# Fitting a nanobody around a helical methionine

A methionine on one of the target's helices sits at the heart of this site, touched by both CDR1 and CDR2 of the starting nanobody. The target is a helix-turn-helix transcriptional regulator from Bacillales.

Target sequence: MKREGIGELDLELTPRMQLQRRMIDAIAQTMDLYGANYSFGQLYGIMFFEDRPMTLEEMKHMMSMSKSNMSYGVRSLISSGMVTKLTEKQDRKDLYMAETDFFRAFRSFFTMKLQREIDVMNEALEHVLPGLQELLEEAELSEDERERCLIDYAKIQHAVEFYQSLQQFVDELRVGDILPYKGGA

Starting nanobody: QVQLVESGGGSVQPGESLRLSCQASGRGYRILGIAWYRQAPGKQRELVARITPYGIINYGDSAWGRFTISRDNTRNTVYLQMTSLNVEDTAVYYCNGIAAPLSNYALIDDYWGRGTQVTVSS

A model of the two together, with the target as the first chain:
Amino acid sequence: MKREGIGELDLELTPRMQLQRRMIDAIAQTMDLYGANYSFGQLYGIMFFEDRPMTLEEMKHMMSMSKSNMSYGVRSLISSGMVTKLTEKQDRKDLYMAETDFFRAFRSFFTMKLQREIDVMNEALEHVLPGLQELLEEAELSEDERERCLIDYAKIQHAVEFYQSLQQFVDELRVGDILPYKGGA
Amino acid sequence: QVQLVESGGGSVQPGESLRLSCQASGRGYRILGIAWYRQAPGKQRELVARITPYGIINYGDSAWGRFTISRDNTRNTVYLQMTSLNVEDTAVYYCNGIAAPLSNYALIDDYWGRGTQVTVSS
Repeated sequence: MKREGIGELDLELTPRMQLQRRMIDAIAQTMDLYGANYSFGQLYGIMFFEDRPMTLEEMKHMMSMSKSNMSYGVRSLISSGMVTKLTEKQDRKDLYMAETDFFRAFRSFFTMKLQREIDVMNEALEHVLPGLQELLEEAELSEDERERCLIDYAKIQHAVEFYQSLQQFVDELRVGDILPYKGGA
Repeated sequence: QVQLVESGGGSVQPGESLRLSCQASGRGYRILGIAWYRQAPGKQRELVARITPYGIINYGDSAWGRFTISRDNTRNTVYLQMTSLNVEDTAVYYCNGIAAPLSNYALIDDYWGRGTQVTVSS
């Protein structure tokens, strides 16, 4: 027979929760490595193990964060596909839930992060490459400066090739050609 | 019902250490955090330290570097270890719990212990 609350010690961090904390920290550290705020990764990790709808107020207290910081963090996790806002409410308060399938959650997260990198780099490349070409065509460019521009041009062309390849990788990741479901058919 | 019981207060000399304990219980409740607050005569109550269910810790400015919050899983107890005490640490120390009923996590409320006196004097 199972009683309500028996397996849930009010304050005690059980051995199971200590292990959960280790994974929560690892998730946060990994997401921080890829440019997400460490605390928002902790929030995702906590929601992952809670595995139930949560209100913003509840999350705020569990994270010991301000209301505005918590609201920003939840929006960031939603935009990366790690958290979903549910259509149902509890006592007129919005409910949120973590995506618990790592293949879906981290595919969404990585494609968003990598696409941002590609977009930032491509915008810079779109200005720098033609700018170097224009410099190389100037009659008053010194021989030494011309040689340096040619070296830079080769470096920039190398970067263009890399980000084209990275865009293809992201496109394949986004559609599930990489990290597909492993159910064997 | 959430119940918070503080202990470990007392009188000490400057430079000494003291450990406060808060035993928390809350059958039918999810505890979202346990904190130590303090209130010196004539001053506002201020956060000293907070620990959440997954062990996220936050310290108030006055506690930074000198006080440590921790928990004992076997005793349902949260500790505040205070070191290098000075007269400005003289206050009533309160245990605070933020909790919601297991039946409705949206009904979050504060719960307070009675407090324990800490006096630092030579």

Residues are numbered sequentially along each chain, without an antibody numbering scheme, making that methionine target Met62. Every structure and outcome here is a computed prediction, untested by experiment. Substitutions are always in the binder, and each mutant is compared with the parent, the best design so far.

## CDR3 and the CDR2 turn

Can A106S/I108F be ordered without fear of losing binding?

Prediction: No, binding likely drops sharply. In the parent's CDR3, Ala106 rests against target Gln90 and makes a backbone hydrogen bond to Lys93, while Ile108 lies against target Glu57, Glu58 and His61. The mutant cannot be placed reliably. A rigid phenyl ring may fit that helical surface poorly, though the serine could share the blame.

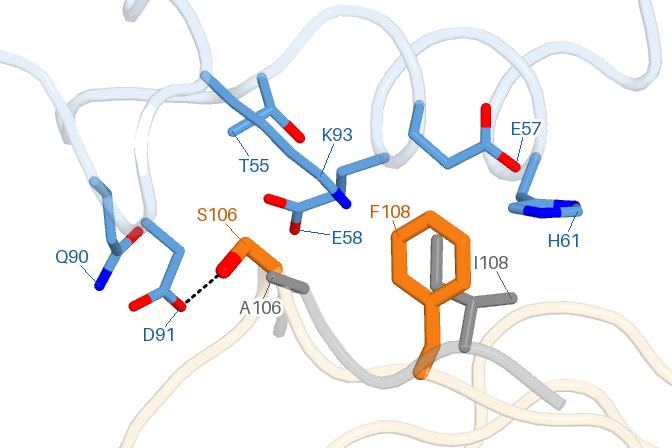
I108F and A106S near target Glu57, Glu58, His61, Gln90 and Lys93, with old side chains gray, new ones orange and target residues blue. Here and below, any dashes link polar atoms that lie close in one sampled model; a bond that most other predictions lack is treated as absent in the text.

If the binder carried P53V/G55V, would its binding get stronger?

Prediction: Yes, it should strengthen. In CDR2, Val53 keeps proline's contact with target Met62. Val55 retains glycine's backbone hydrogen bond to target Arg21 and adds contact with Leu13, plausibly burying more nonpolar surface. Binder Arg71 gains target Glu12, while binder Leu32 loses Met62. This mutant becomes the parent.

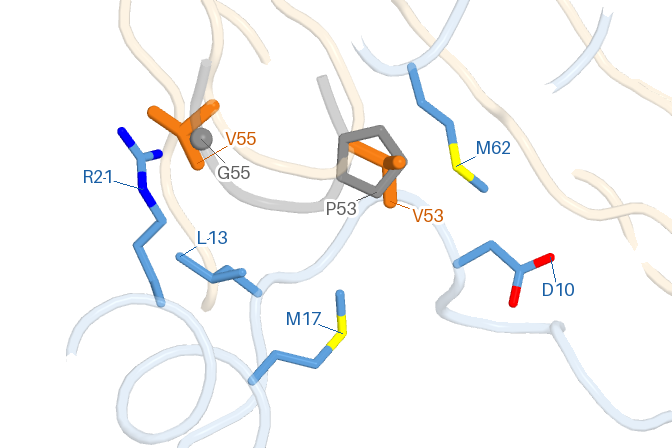
P53V and G55V with target Leu13, Arg21 and Met62.

Good or bad for binding: T52Q/V55G?

Prediction: Very bad. Binder Thr52 hydrogen-bonds to the backbone of target Met62 and touches Met62 and Ser64; binder Val55 touches target Leu13. No dependable arrangement emerges for the mutant. Glutamine may be too long for threonine's close-range bond, and glycine also gives up a nonpolar side chain.

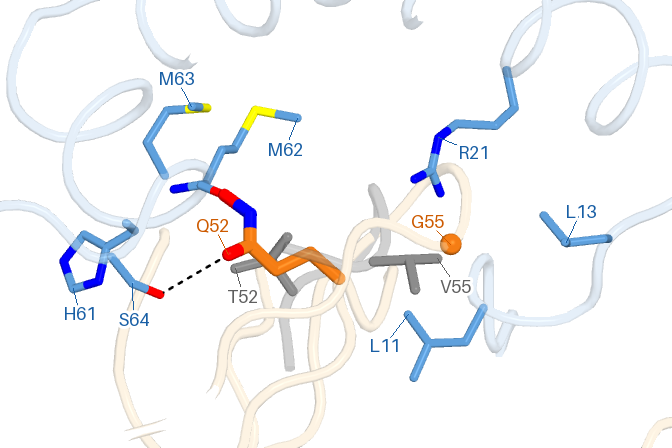
T52Q and V55G with target Leu13, Arg21, Met62 and Ser64.

What is the net effect of giving the parent I98N/L107R?

Prediction: A net gain in binding. In CDR3, Asn98 keeps isoleucine's contact with target His61 and adds a hydrogen bond, which suits a polar imidazole ring. Binder residue 107 only grazes target Asp91, whether leucine or arginine. Binder Arg50 gains a hydrogen bond to target Ser64, while binder Ile34 loses target Leu11. Both substitutions carry forward, their separate contributions unknown.

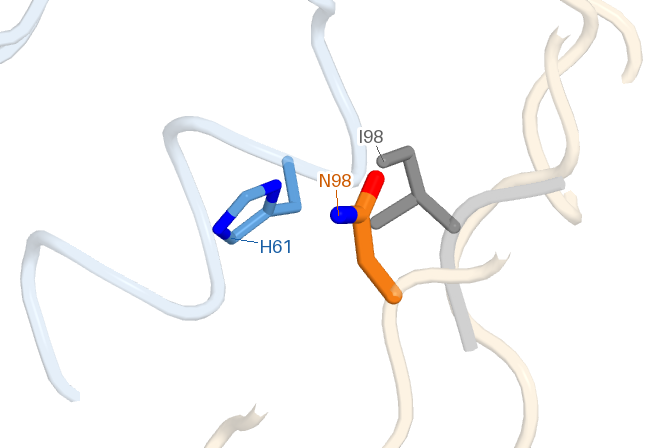
I98N beside target His61.

## Around the target's Glu50 and Met62

Should the Y54R/Y105F mutant bind worse than the parent?

Prediction: Yes, much worse. Binder Tyr54 nestles among target Ile24, Ile46 and Met62 and hydrogen-bonds to Glu50. Binder Tyr105 lies against target Arg52 and Glu58. The mutant's position is unresolved. Arginine probably suits the largely nonpolar pocket poorly, although the hydroxyl lost from Tyr105 may also matter.

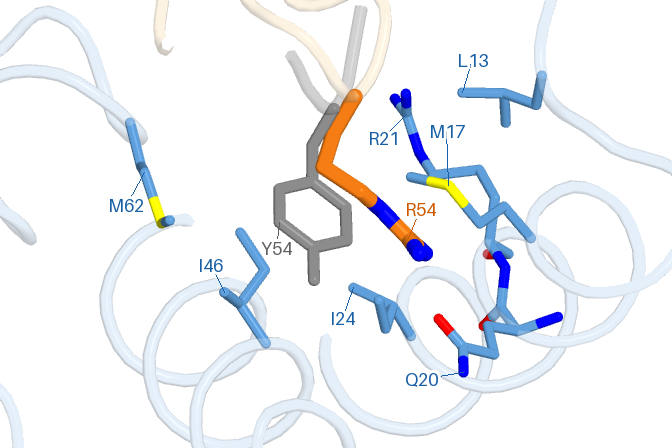
Y54R, laid onto the parent's pose, with target Arg21, Ile24, Ile46 and Met62.

Is R30I/T52H safe to order without losing binding?

Prediction: No, a steep drop is likely. Binder Arg30 in CDR1 forms a salt bridge with target Glu50, despite the nearby positive charge of target Arg52. Isoleucine cannot make that bridge, and histidine may crowd the spot where binder Thr52 meets the target backbone. With no trustworthy model of the complex, both explanations remain inferences.

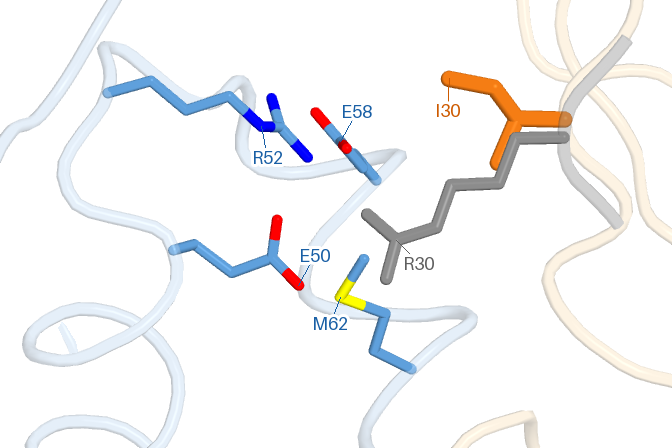
R30I, laid onto the parent's pose, with target Glu50, Arg52, Glu58 and Met62.

With V55G/N98I, would the binder hold the target more tightly?

Prediction: No, binding should stay about the same, and the parent is kept. Binder Val55 touches target Leu11 and Leu13, whereas glycine only brushes Arg21. Binder Ile98 still touches target His61 but loses the hydrogen bond. The binder shifts, and the contacts do not explain why these losses cost so little. Neither valine nor asparagine appears essential here.

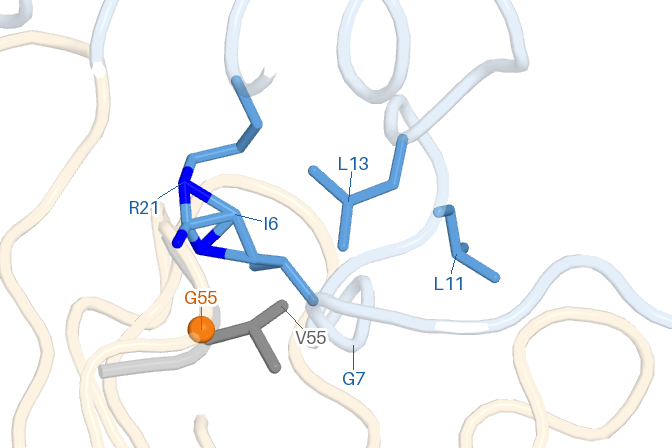
V55G with target Leu11, Leu13 and Arg21.

Is R50E/Y54H good or bad for binding?

Prediction: Bad. Binder Glu50 keeps arginine's hydrogen bond to target Ser64 despite the reversed charge. Binder His54 still bonds to target Glu50 and touches Ile46 and Met62, but loses Ile24 and the backbone bond to Arg21. The smaller, more polar ring may underfill the pocket, though the charge reversal cannot be excluded.

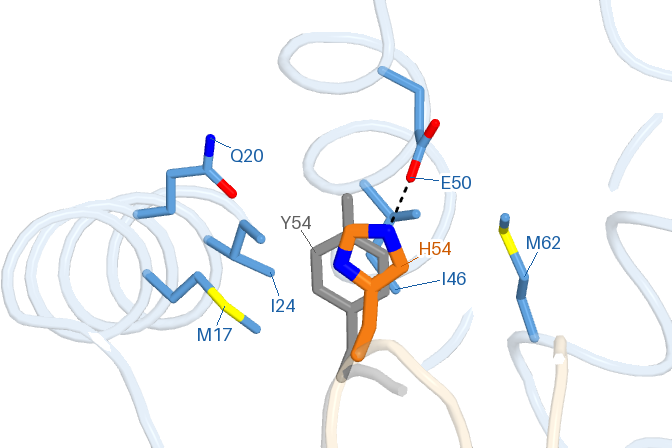
Y54H with target Ile24, Ile46, Glu50 and Met62.

What net effect does I56A/Y105R have?

Prediction: A net loss in binding. Binder Ala56 still touches target Met63, with less nonpolar surface than isoleucine offers. Binder Arg105 loses tyrosine's contact with target Glu58 and brings positive charge close to target Arg52. The binder shifts, and both repulsion and thinner packing are plausible causes.

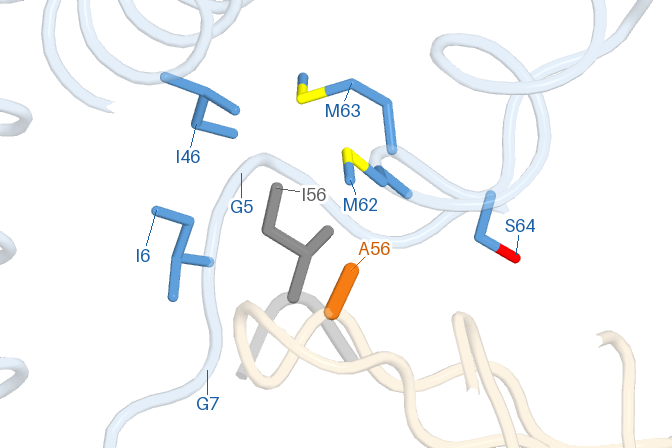
I56A with target Met62, Met63 and Ser64.

In choosing designs to keep, should we expect L32F/T52D to bind worse than the parent?

Prediction: Yes, far worse. Binder Leu32 sits against target Glu58 and His61, where phenylalanine adds bulk. Aspartate at binder position 52 ordinarily cannot donate a side-chain hydrogen bond as threonine does, and would put a charge against target Met62. That mismatch is a reasonable suspect, but the mutant finds no convincing placement.

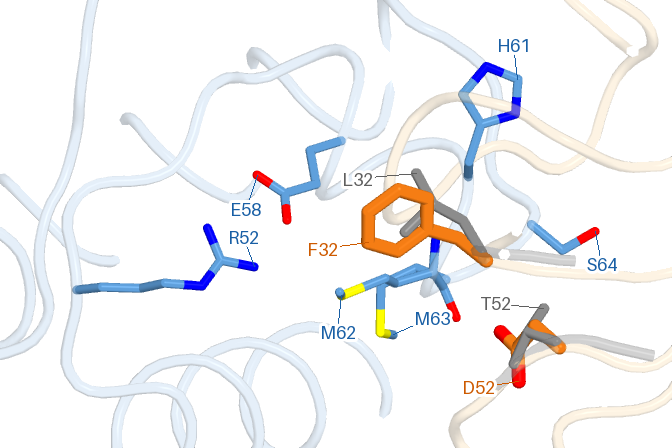
T52D and L32F, laid onto the parent's pose, with target Glu58, His61, Met62 and Ser64.

## The target's Ser64, His61 and neighboring surfaces

Can I order G26D/N58D without worrying about losing binding?

Prediction: Yes, binding should improve. Binder residue 26 in CDR1 has no lasting target contact before or after. In CDR2, Asp58 keeps asparagine's hydrogen bond to target Ser64, and a carboxylate may be the better acceptor. The binder shifts: its Val55 gains target Glu12, and its framework residues Arg71 and Asn73 bond to the backbone of target Glu12 and Leu11, respectively. Binder Tyr105 loses target Glu58. This mutant becomes the parent.

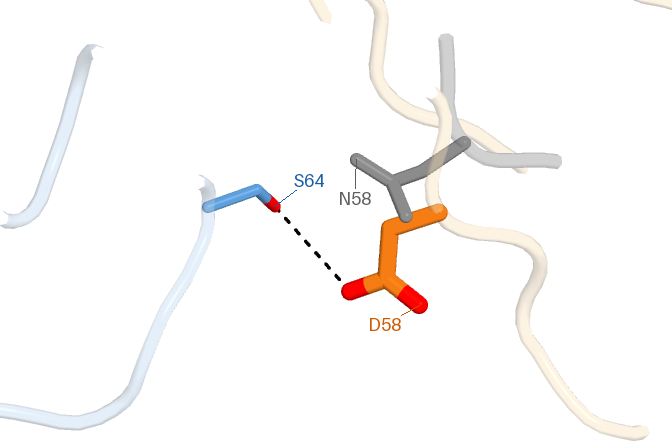
N58D beside target Ser64.

Would carrying D58N/N98V strengthen binding?

Prediction: No, it should weaken instead. Binder Asn58 still bonds to target Ser64, while binder Val98 touches target His61 without asparagine's hydrogen bond. The binder moves, and its Asn73 loses the backbone bond to target Leu11. Since isoleucine at 98 was tolerated alongside V55G, losing the aspartate may matter more.

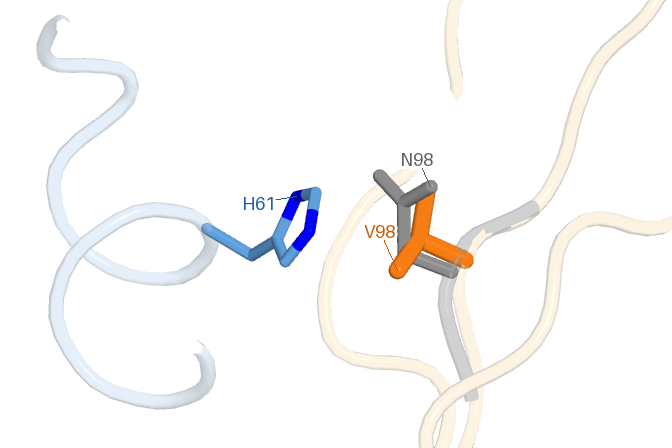
N98V beside target His61.

Good or bad for binding: R30H/Y54W?

Prediction: Neither, so the parent stays. Binder His30 gives up the salt bridge to target Glu50, but also removes the like-charge pairing with target Arg52. Binder Trp54 keeps tyrosine's hydrogen bonds and its contacts with target Met17, Ile24 and Ile46, gaining Gln20 and losing Met62. Binder Tyr105 regains target Glu58. The pocket seems to accept another large aromatic ring, though opposing effects could be cancelling.

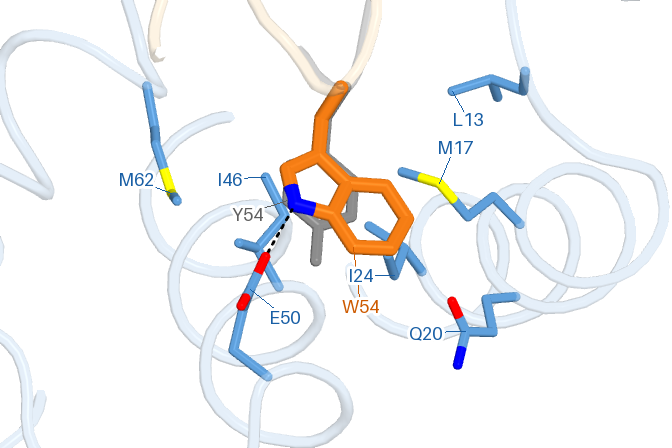
Y54W with target Met17, Gln20, Ile24, Ile46, Glu50 and Met62.

What is the net effect of altering the parent to T52R/V53A?

Prediction: A large net loss in binding. Binder Thr52 and Val53 both press against target Met62, and the mutant has no reliable docked position. Arginine is probably too long for threonine's niche, while alanine offers less nonpolar cover. Glutamine, histidine, aspartate and arginine at 52 all accompany severe predicted losses, which implicates this position even though each came with another substitution.

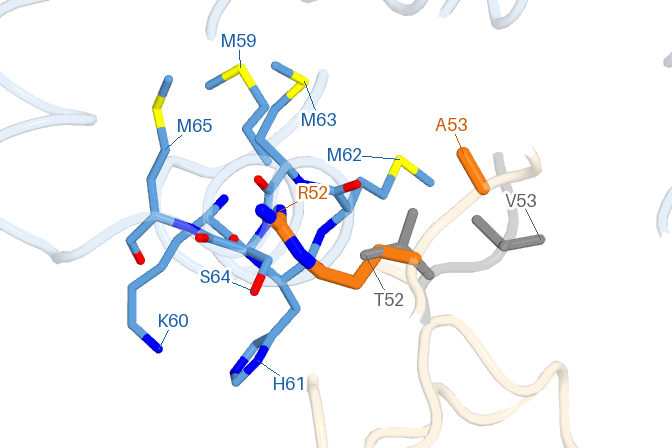
T52R and V53A, laid onto the parent's pose, with target His61, Met62, Met63 and Ser64.

Should N104R/I108G bind the target worse than the parent?

Prediction: Yes, considerably worse. Binder Asn104 hydrogen-bonds to target Gln90 and Asp91, and binder Ile108 covers target Glu57, Glu58 and His61. Where the mutant would sit is uncertain. Arginine could pair with Asp91 but may overshoot, while glycine removes the packing side chain and may loosen CDR3.

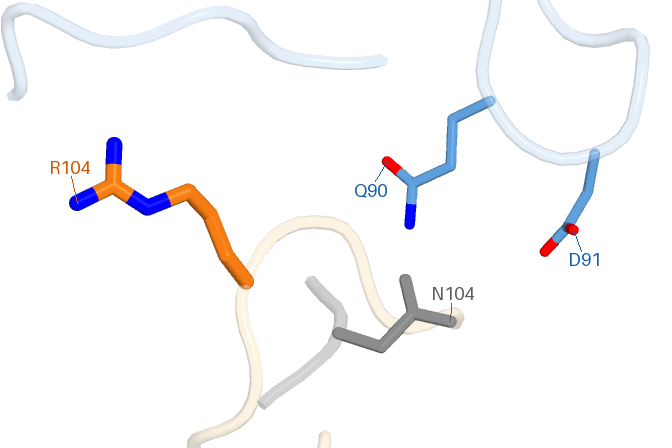
N104R beside target Gln90 and Asp91.

Could L32F/D58N be ordered without sacrificing binding?

Prediction: No, binding likely drops. Binder Phe32 keeps leucine's contacts with target Glu58 and Met62 but loses His61. Binder Asn58 retains the bond to target Ser64, yet the binder shifts, its Val55 losing target Glu12 and its Asn73 losing target Leu11. Both mutants containing D58N lose that Leu11 bond, suggesting, without proving, that aspartate helps seat the binder.

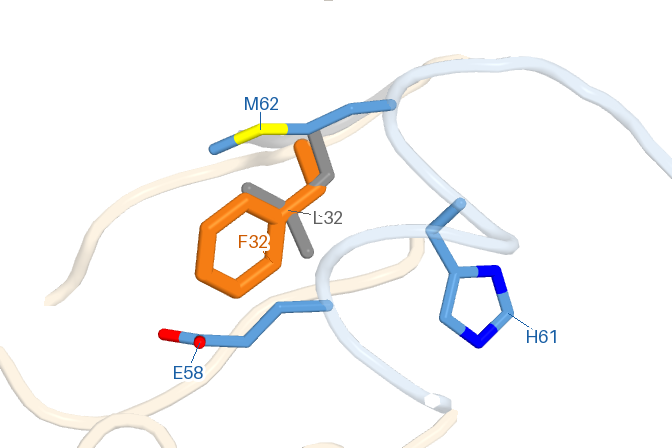
L32F with target Glu58, His61 and Met62.

## What this target wants

The best design carries G26D/P53V/G55V/N58D/I98N/L107R. It is predicted to bind far better than the starting nanobody, with moderate confidence in the modelled interface.

Final nanobody: QVQLVESGGGSVQPGESLRLSCQASDRGYRILGIAWYRQAPGKQRELVARITVYVIIDYGDSAWGRFTISRDNTRNTVYLQMTSLNVEDTAVYYCNGNAAPLSNYARIDDYWGRGTQVTVSS

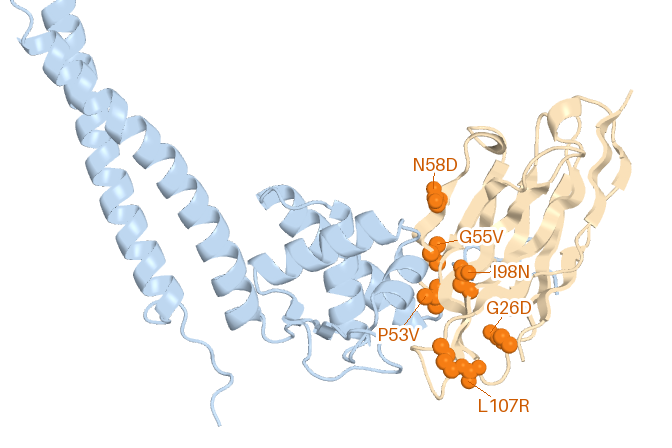
The whole final complex, with the target pale blue, the binder pale orange and side chains that differ from the start as orange spheres.

Because substitutions came in pairs, preferences at single positions are inferences. The predictions favor a binder anchored by CDR2: a small hydrogen-bond donor, threonine, at 52 against the backbone of target Met62, and a large aromatic hydrogen-bond donor, tyrosine or tryptophan, at 54 between the target's nonpolar pocket and its Glu50. Around these, they favor aliphatic side chains at binder positions 32, 53 and 56, and aspartate at 58 facing target Ser64.

In CDR3, the predictions favor keeping Asn104, Tyr105 and Ala106 against the target's loops, and the branched Ile108 against its helix. Binder positions 30, 55 and 98 look more forgiving.

The predictions argue against bulk or charge at binder position 52, arginine or histidine at 54, positive charge at 105 beside target Arg52, and either glycine or phenylalanine at 108.